# Side-chain edits in a minibinder for a Eubacteriales 3'-5' exoribonuclease

An exposed β-strand poses a problem of selectivity: its backbone offers hydrogen bonds to almost any partner strand, so recognition must also draw on the side chains around it. At this site on a 3'-5' exoribonuclease from Eubacteriales, those side chains are a mix of hydrophobic and acidic groups. The structures and binding effects described here are all model predictions, with no assay behind them.

Target sequence: MRIFFDTEFTGLRKDTTLISIGLVAESGDKFYAEFTDYDETKCDDWIRHNVLGNLFLYHVKETPDEKTLYMIDTKDGIACELNNWLQKFYSIEFVSDVCHYDMVLLIDLLSYGGTAFDLPAKIPAVCHDLNQDIARHYGISDEKAFDMSREDLVKDLCDKEIEGRKHNALYDAEVIKAIFDEIGTK

Starting 66-residue binder: MEKTLLLAISFDKDGDRYRLRLYTDDNAARLVLSRNGIEFDSFEVPREDAAEAFRAFIALAREILR

Structure prediction before any mutation:
Amino acid sequence: MRIFFDTEFTGLRKDTTLISIGLVAESGDKFYAEFTDYDETKCDDWIRHNVLGNLFLYHVKETPDEKTLYMIDTKDGIACELNNWLQKFYSIEFVSDVCHYDMVLLIDLLSYGGTAFDLPAKIPAVCHDLNQDIARHYGISDEKAFDMSREDLVKDLCDKEIEGRKHNALYDAEVIKAIFDEIGTK
Amino acid sequence: MEKTLLLAISFDKDGDRYRLRLYTDDNAARLVLSRNGIEFDSFEVPREDAAEAFRAFIALAREILR
């Protein structure tokens, strides 16, 4: 089972904290969580405007998606439920986009602050990086692929529109899946 | 349990940890409230009211976590 994910966090620093996480499985099952215990002191004005302003807590849906588990909890509470949610899948392959921070944060979350060796059984420590698929598909460098709008790529490669807000972790995870479905190495 | 967990919200108040959980199945939505891991209230609404229950819990979370 491929699981596409994205994270939002308080900054591009190794002392960062998780603000939100979104996961989309190939089955259509989804998980979305907002952390109540992120370090607010590490948020700058850009994070406040672009990340915190797009949280589900501030943008209540009229009708929730029935295949999505929605959470608002502490890091440990979310880790517990996410580990339970992942148990239903036979084999897990993680996919993210420029996934250096995302995968380290996911390992930290699922291991309860441990290492890759402390991960539960069936949880891989490897992440597939979608940015390399984009670079390969267009015959361009990783840096040039990173500069491409993911929303424009969805519009150009896919015959579908994804509803939601940029810098919402679940929306971004759905964008990752949509691009991977068209050009990803399977 | 045959019901699907749709929403789980946790918060702290006056030294106690509260949990709000919304479960759904084909017929109903069940709302469960607990304190320190012990259920103290629950009720069911018709399946068609699940979206309203969802929005109500998010609105409550917004007020508490503000």

The binder's first strand pairs with the target strand at Y70 and I72, and its helix lies against target F56, L57, V60 and P64. Binder arginines form salt bridges with target E66, D73 and E81. Each mutant is compared with the parent, the best design up to that point. Edited positions always belong to the binder.

## S10->Y

S10, on the first strand, shares a backbone hydrogen bond with target I72, and both packs against and hydrogen-bonds to target D73. The tyrosine mutant underperforms in silico. It keeps the backbone bond and the packing but loses the hydrogen bond to D73, while binder I58 loses contact with target F56. The ring may be too bulky for this part of the strand pairing.

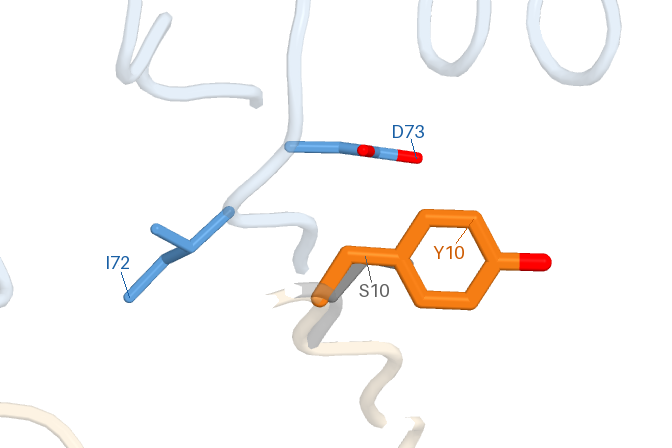
S10->Y beside target I72 and D73, with the old side chain in gray, the new one in orange and target residues in blue. The close-ups each come from a single predicted structure, whose polar contacts are dashed; the text goes by what most predictions agree on, which may be fewer bonds.

## L5->Y and S10->L

Two first-strand residues change: L5, which packs against target L69, and S10, next to target I72 and D73. The calculation strongly disfavors the pair. No reliable binding pose emerges, so new contacts cannot be assigned. Both edits add bulk along the pairing strand, but their effects cannot be separated.

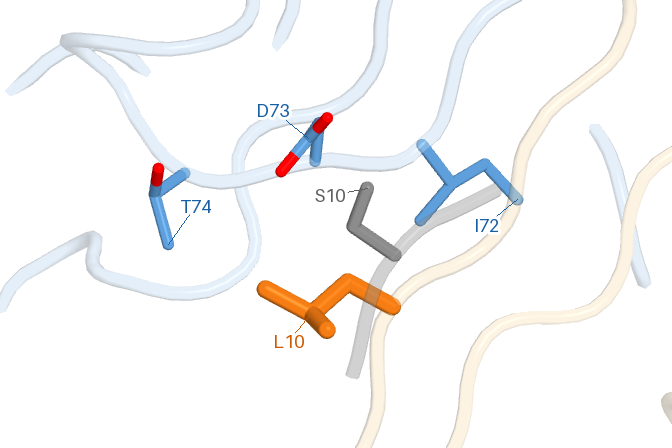
The S10->L edit with target I72, D73 and T74.

## L5->F

Here L5, the partner of target L69, is edited alone. The predicted effect is negative. F5 still touches L69, but binder R55 loses its hydrogen bond to the backbone of target E62. The ring finds no new partner and may fit less well than leucine.

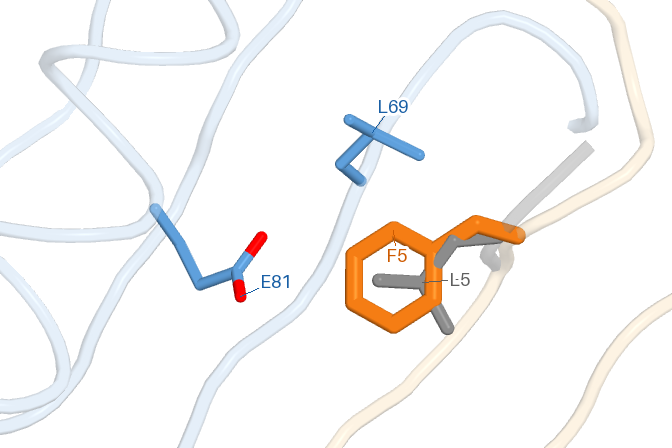
L5->F near target L69 and E81.

## I9->Y

I9 lies on the first strand and packs against target I72. Tyrosine is predicted to be highly deleterious, and the complex cannot be modelled with confidence. A large, polar-tipped ring plausibly does not fit the space that isoleucine occupies.

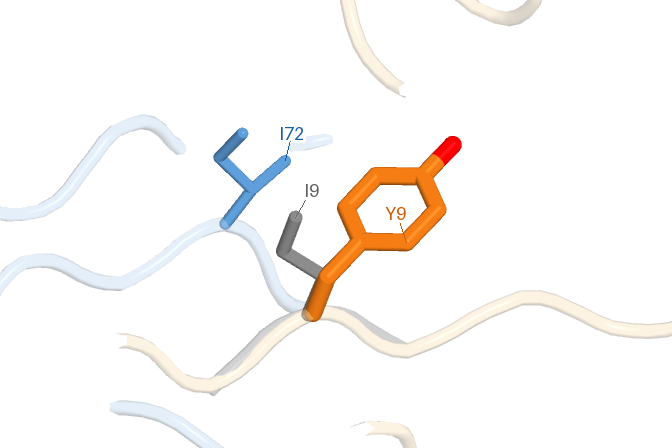
I9->Y next to target I72.

## A61->I

A61, in the helix, only grazes target L57 and I72. The mutant is disfavored by the calculation. Although larger and more hydrophobic, I61 makes no persistent target contact. Its β-branched side chain suits a helix less well than alanine, which may account for the cost.

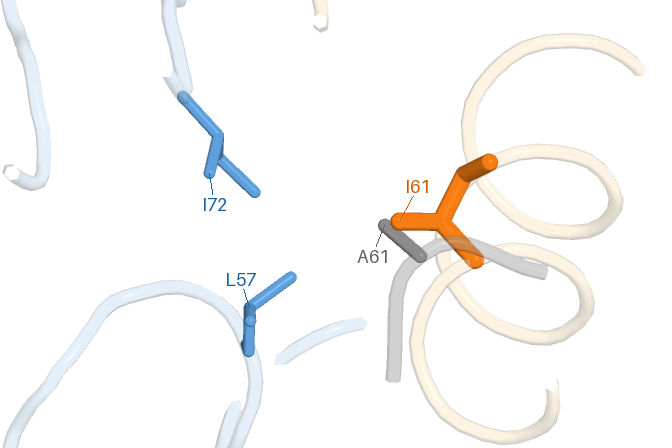
A61->I with target L57 and I72.

## S10->G

This edit removes the serine side chain that contacts target D73, at a position whose backbone pairs with target I72. Glycine outperforms the parent in silico and is carried forward. Only the backbone hydrogen bond to I72 remains, so the bond to D73 is evidently dispensable. Taken with the larger substitutions, this suggests that clearance or backbone freedom matters more here than side-chain contact.

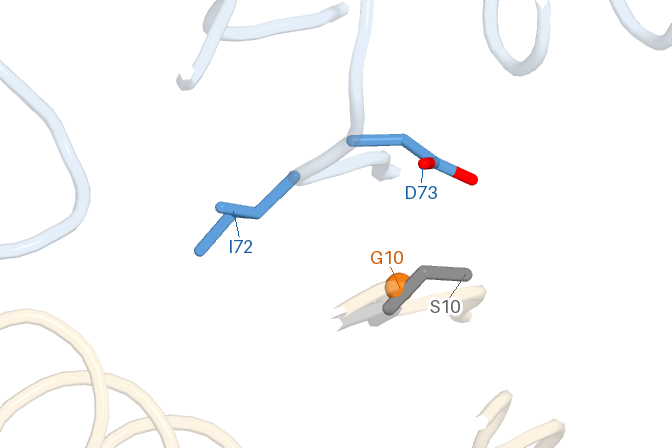
S10->G beside target I72 and D73.

## R62->N

In the current parent, helix residue R62 hydrogen-bonds to the backbone of target L57 and packs against target Y58. Asparagine is predicted to be neutral and is not adopted. It keeps the hydrogen bond but not the Y58 contact, while binder R55 shifts its packing from target E62 to V60 and K61. A shorter, uncharged donor appears sufficient.

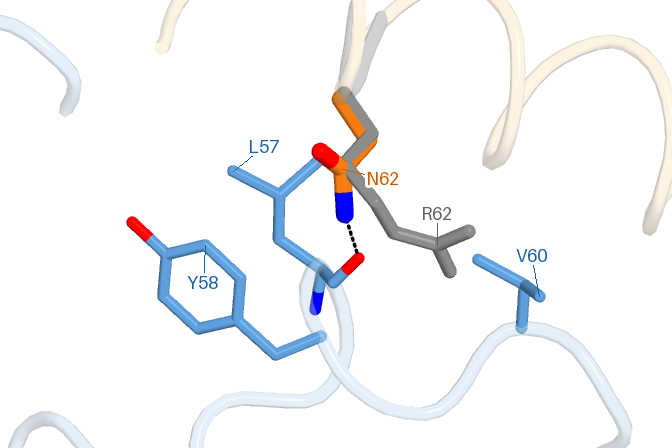
R62->N near target L57, Y58 and V60.

## A51->S

A51 sits in the helix, in marginal contact with target E62, T63 and P64. The calculation shows no real preference, and the parent stands. S51 brushes the same loop without gaining a hydrogen bond, so the added hydroxyl seems to be merely tolerated.

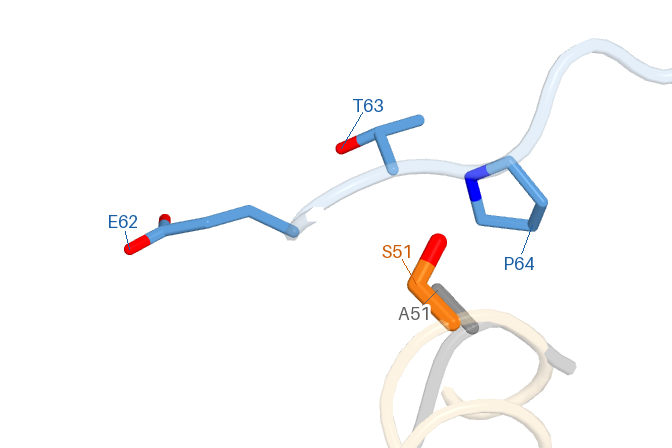
A51->S facing target E62, T63 and P64.

## Y23->F and F40->V

Neither Y23, on the second strand, nor F40, on the fourth, has a lasting contact with the target. The mutant performs about like the parent in silico and is set aside. Both new residues also stay off the interface. The salt bridge to target E81 passes from binder R21 to R19, an exchange that may cost little because the charge pairing is preserved.

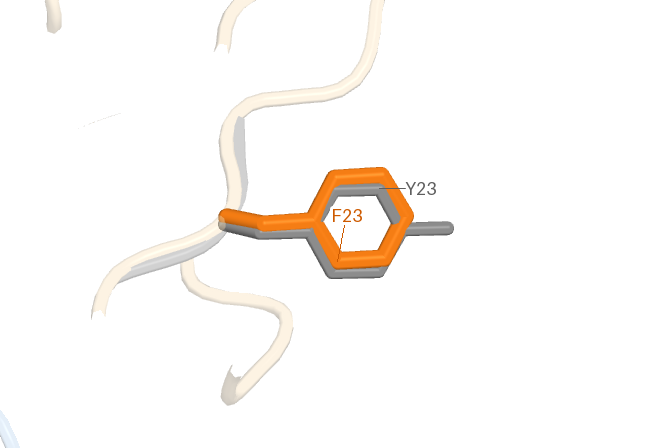
Y23->F, with no target residue close enough to be drawn.

## I9->W

The isoleucine that packs against target I72 is now replaced by the largest aromatic residue. The predicted effect is strongly negative. W9 still reaches I72, but binder L6 moves from target P64 and Y70 to E66, and binder L65 leaves target T36. As with tyrosine, excess bulk is the likely cause, here apparently disturbing packing well beyond the edit.

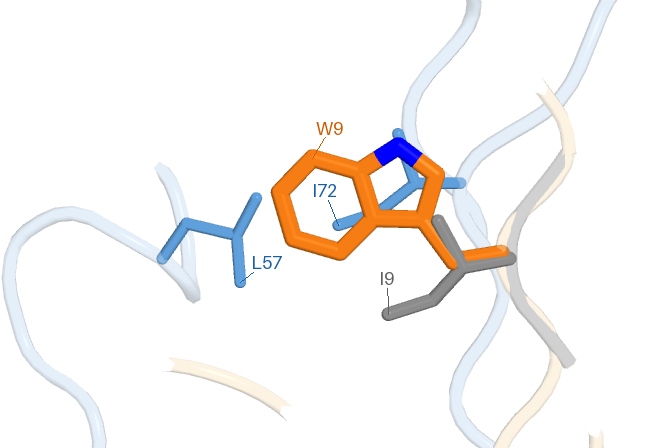
I9->W with target L57 and I72.

## T24->N

T24, on the second strand, makes no sustained target contact. The asparagine mutant underperforms by a wide margin in silico. N24 only skims target E66, and binder R55 loses its packing and backbone hydrogen bond with target E62. These changes do not readily explain so large an effect. Threonine suits β-strands better than asparagine does, so the binder's own fold may be involved.

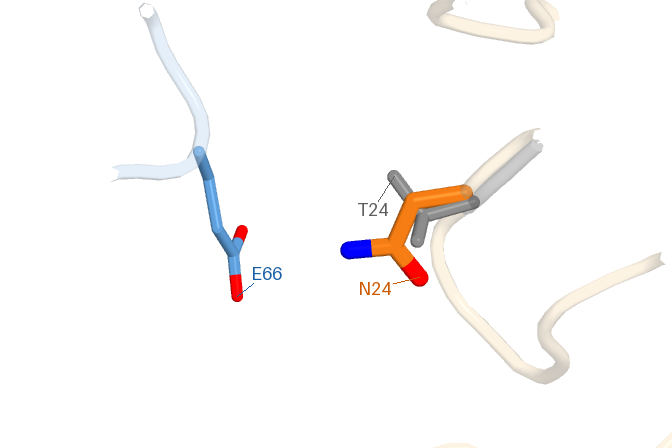
T24->N near target E66.

## M1->G and A8->V

M1, at the N-terminus, has no regular target partner. A8 forms backbone hydrogen bonds with target Y70 and I72 and packs against target M71. The pair is predicted to be beneficial, and both edits enter the parent.

V8 keeps the contacts of alanine, and G1 remains free of the target. Binder R62 gains packing against target L57, while binder I9 loses its contact with I72. Valine's strand preference and larger surface against M71 offer a plausible explanation, but neither edit is tested alone.

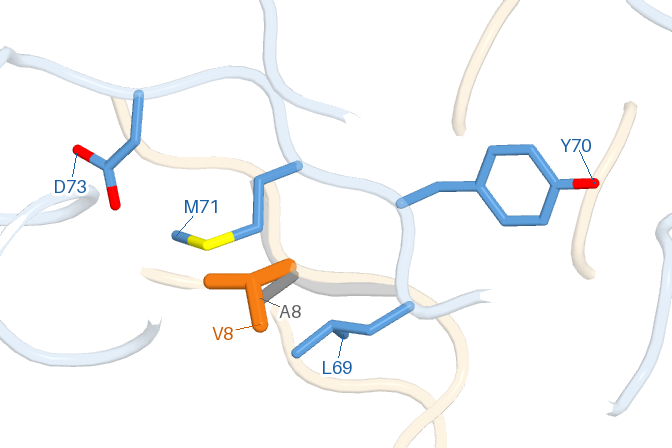
The A8->V edit among target L69, Y70, M71 and D73.

## F54->L

From the helix, F54 packs against target F56, V60, P64 and Y70. Leucine is heavily disfavored by the calculation. It retains only the P64 contact, and binder L6 again trades target P64 and Y70 for E66. The broad ring probably holds this hydrophobic cluster together in a way that a smaller aliphatic group cannot.

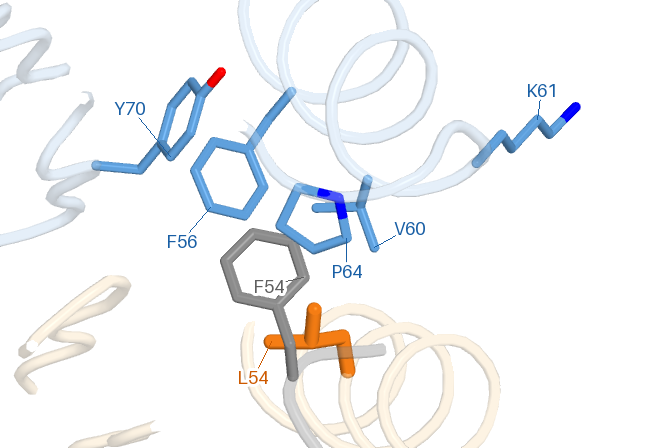
F54->L among target F56, V60, K61, P64 and Y70.

## L31->V

L31 lies on the third strand, with no stable target contact. The predicted effect of valine is positive, and this mutant becomes the parent. V31 does not engage the target either, and binder R55 and R62 lose their hydrogen bonds to the backbone of target E62 and L57, respectively. The contacts do not explain the gain, which may reflect strand preference or packing within the binder.

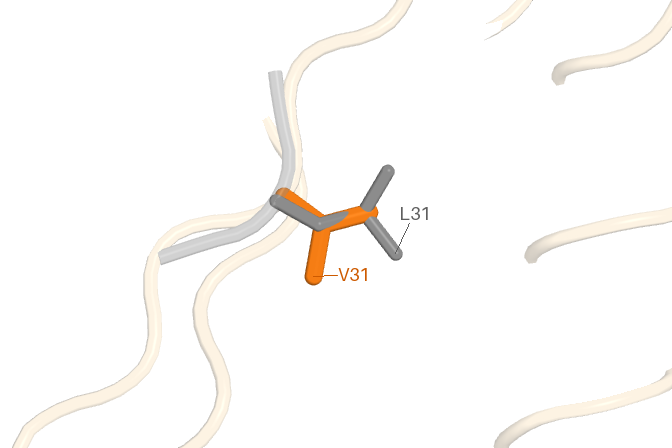
L31->V, with no target residue near enough to appear.

## D25->Q and L65->R

D25 is a loop residue without a steady target partner, and L65, at the end of the helix, packs against target T36. Together the edits are predicted to be neutral, and neither is retained. Q25 stays off the interface, while R65 still rests on T36. Arginine's aliphatic stem can probably stand in for leucine at this peripheral contact.

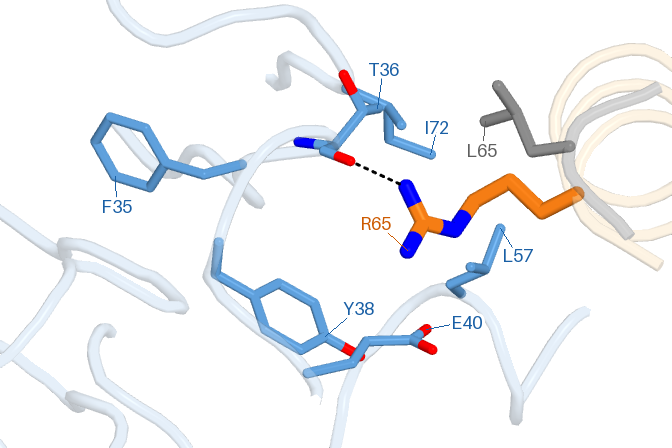
The L65->R edit with target F35, T36, Y38, E40, L57 and I72.

## T4->I and E52->D

T4, on the first strand, lightly touches target E66, and helix residue E52 has no consistent target contact. The mutant is about level with the parent in silico and is not kept. I4 is just as marginal a contact, and D52 gains none. Binder R55 recovers its hydrogen bond to the backbone of target E62 without a net benefit, which suggests that this bond contributes little.

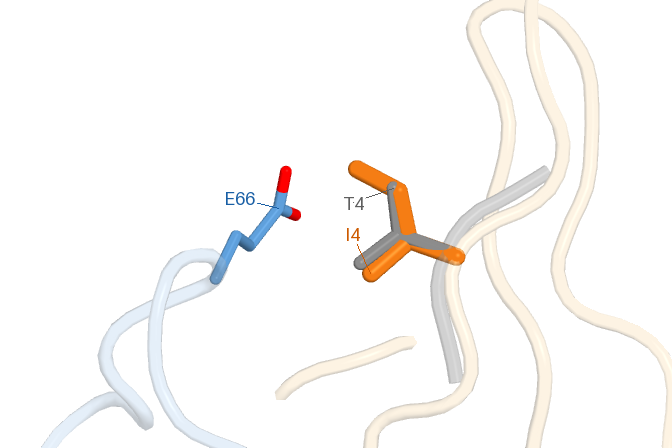
The T4->I edit near target E66.

## F54->E

In the present parent, F54 packs against target P64 and Y70. Glutamate is predicted to be deleterious. E54 contacts target T63 instead, and binder L6 shifts from P64 and Y70 to target E66, although binder I58 picks up Y70. A carboxylate is a poor match for this nonpolar patch, and the loss of the ring again seems to unsettle L6.

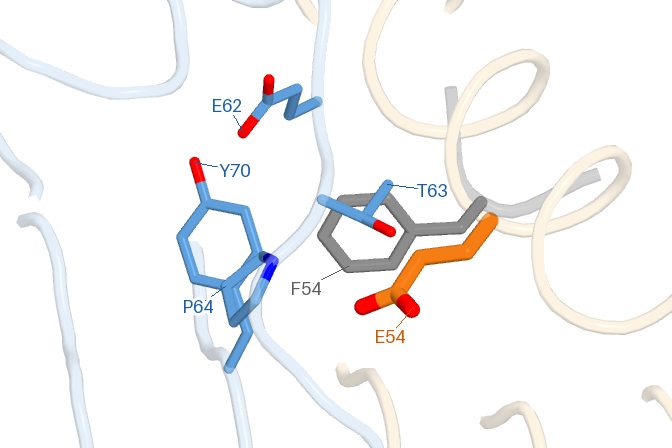
F54->E with target E62, T63, P64 and Y70.

## F54->P

Proline replaces the same ring, the helix's contact with target P64 and Y70. The calculation disfavors it sharply. P54 touches only P64, binder L6 exchanges that residue for target E66, and binder R47 loses its salt bridge with E66. Binder R55 gains a hydrogen bond to target T63, and binder L65 gains packing against target I72, but these do not compensate. Besides removing the aromatic surface, proline probably distorts the helix.

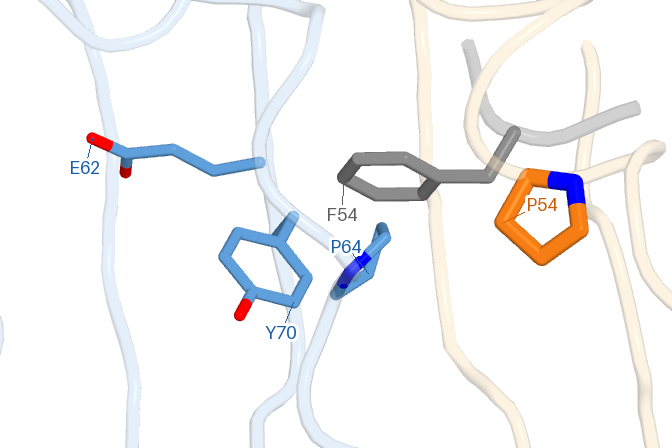
F54->P near target E62, P64 and Y70.

## The resulting design

The best design is the L31->V mutant, which also carries S10->G, M1->G and A8->V. It far outperforms the starting binder in silico, and its interface is predicted with confidence.

Final sequence: GEKTLLLVIGFDKDGDRYRLRLYTDDNAARVVLSRNGIEFDSFEVPREDAAEAFRAFIALAREILR

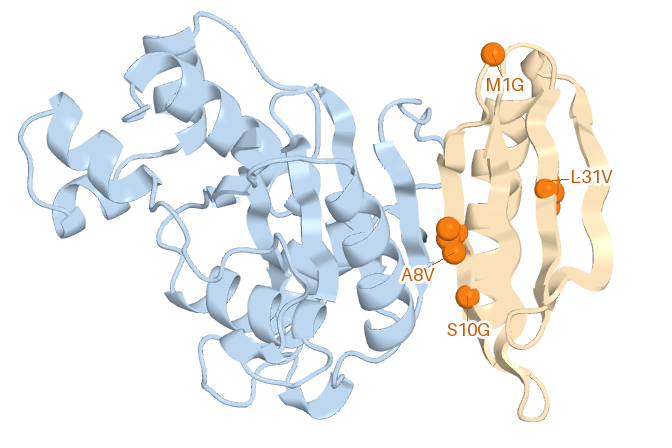
The whole final complex, with the target in pale blue, the binder in pale orange and the side chains that differ from the start as orange spheres.

## What the predictions favor at this site

The predictions favor a binder strand whose positions 6, 8 and 10 form backbone hydrogen bonds with target Y70 and I72. The preferred side chains along it are aliphatic or absent: leucine at 5 against target L69, leucines at 6 and 7 against Y70, and glycine at 10. Valine at 8, against target M71, is favored in combination with M1->G. Aromatic replacements at 5, 9 and 10 are best avoided.

On the helix, position 54 calls for phenylalanine against target P64 and Y70, since leucine, glutamate and proline are all disfavored. Binder I58 extends the hydrophobic contact to target F56, L57 and V60, and position 61 fares better as alanine than as isoleucine. Positions 51, 62 and 65 tolerate the polar replacements tested.

Around this core, binder R17 and R19 pair with target D73, R21 with E81, and R47 with E66, though no edit tests these arginines directly. Strand positions with little or no target contact also matter: the calculation prefers β-branched residues at 24 and 31, threonine over asparagine and valine over leucine.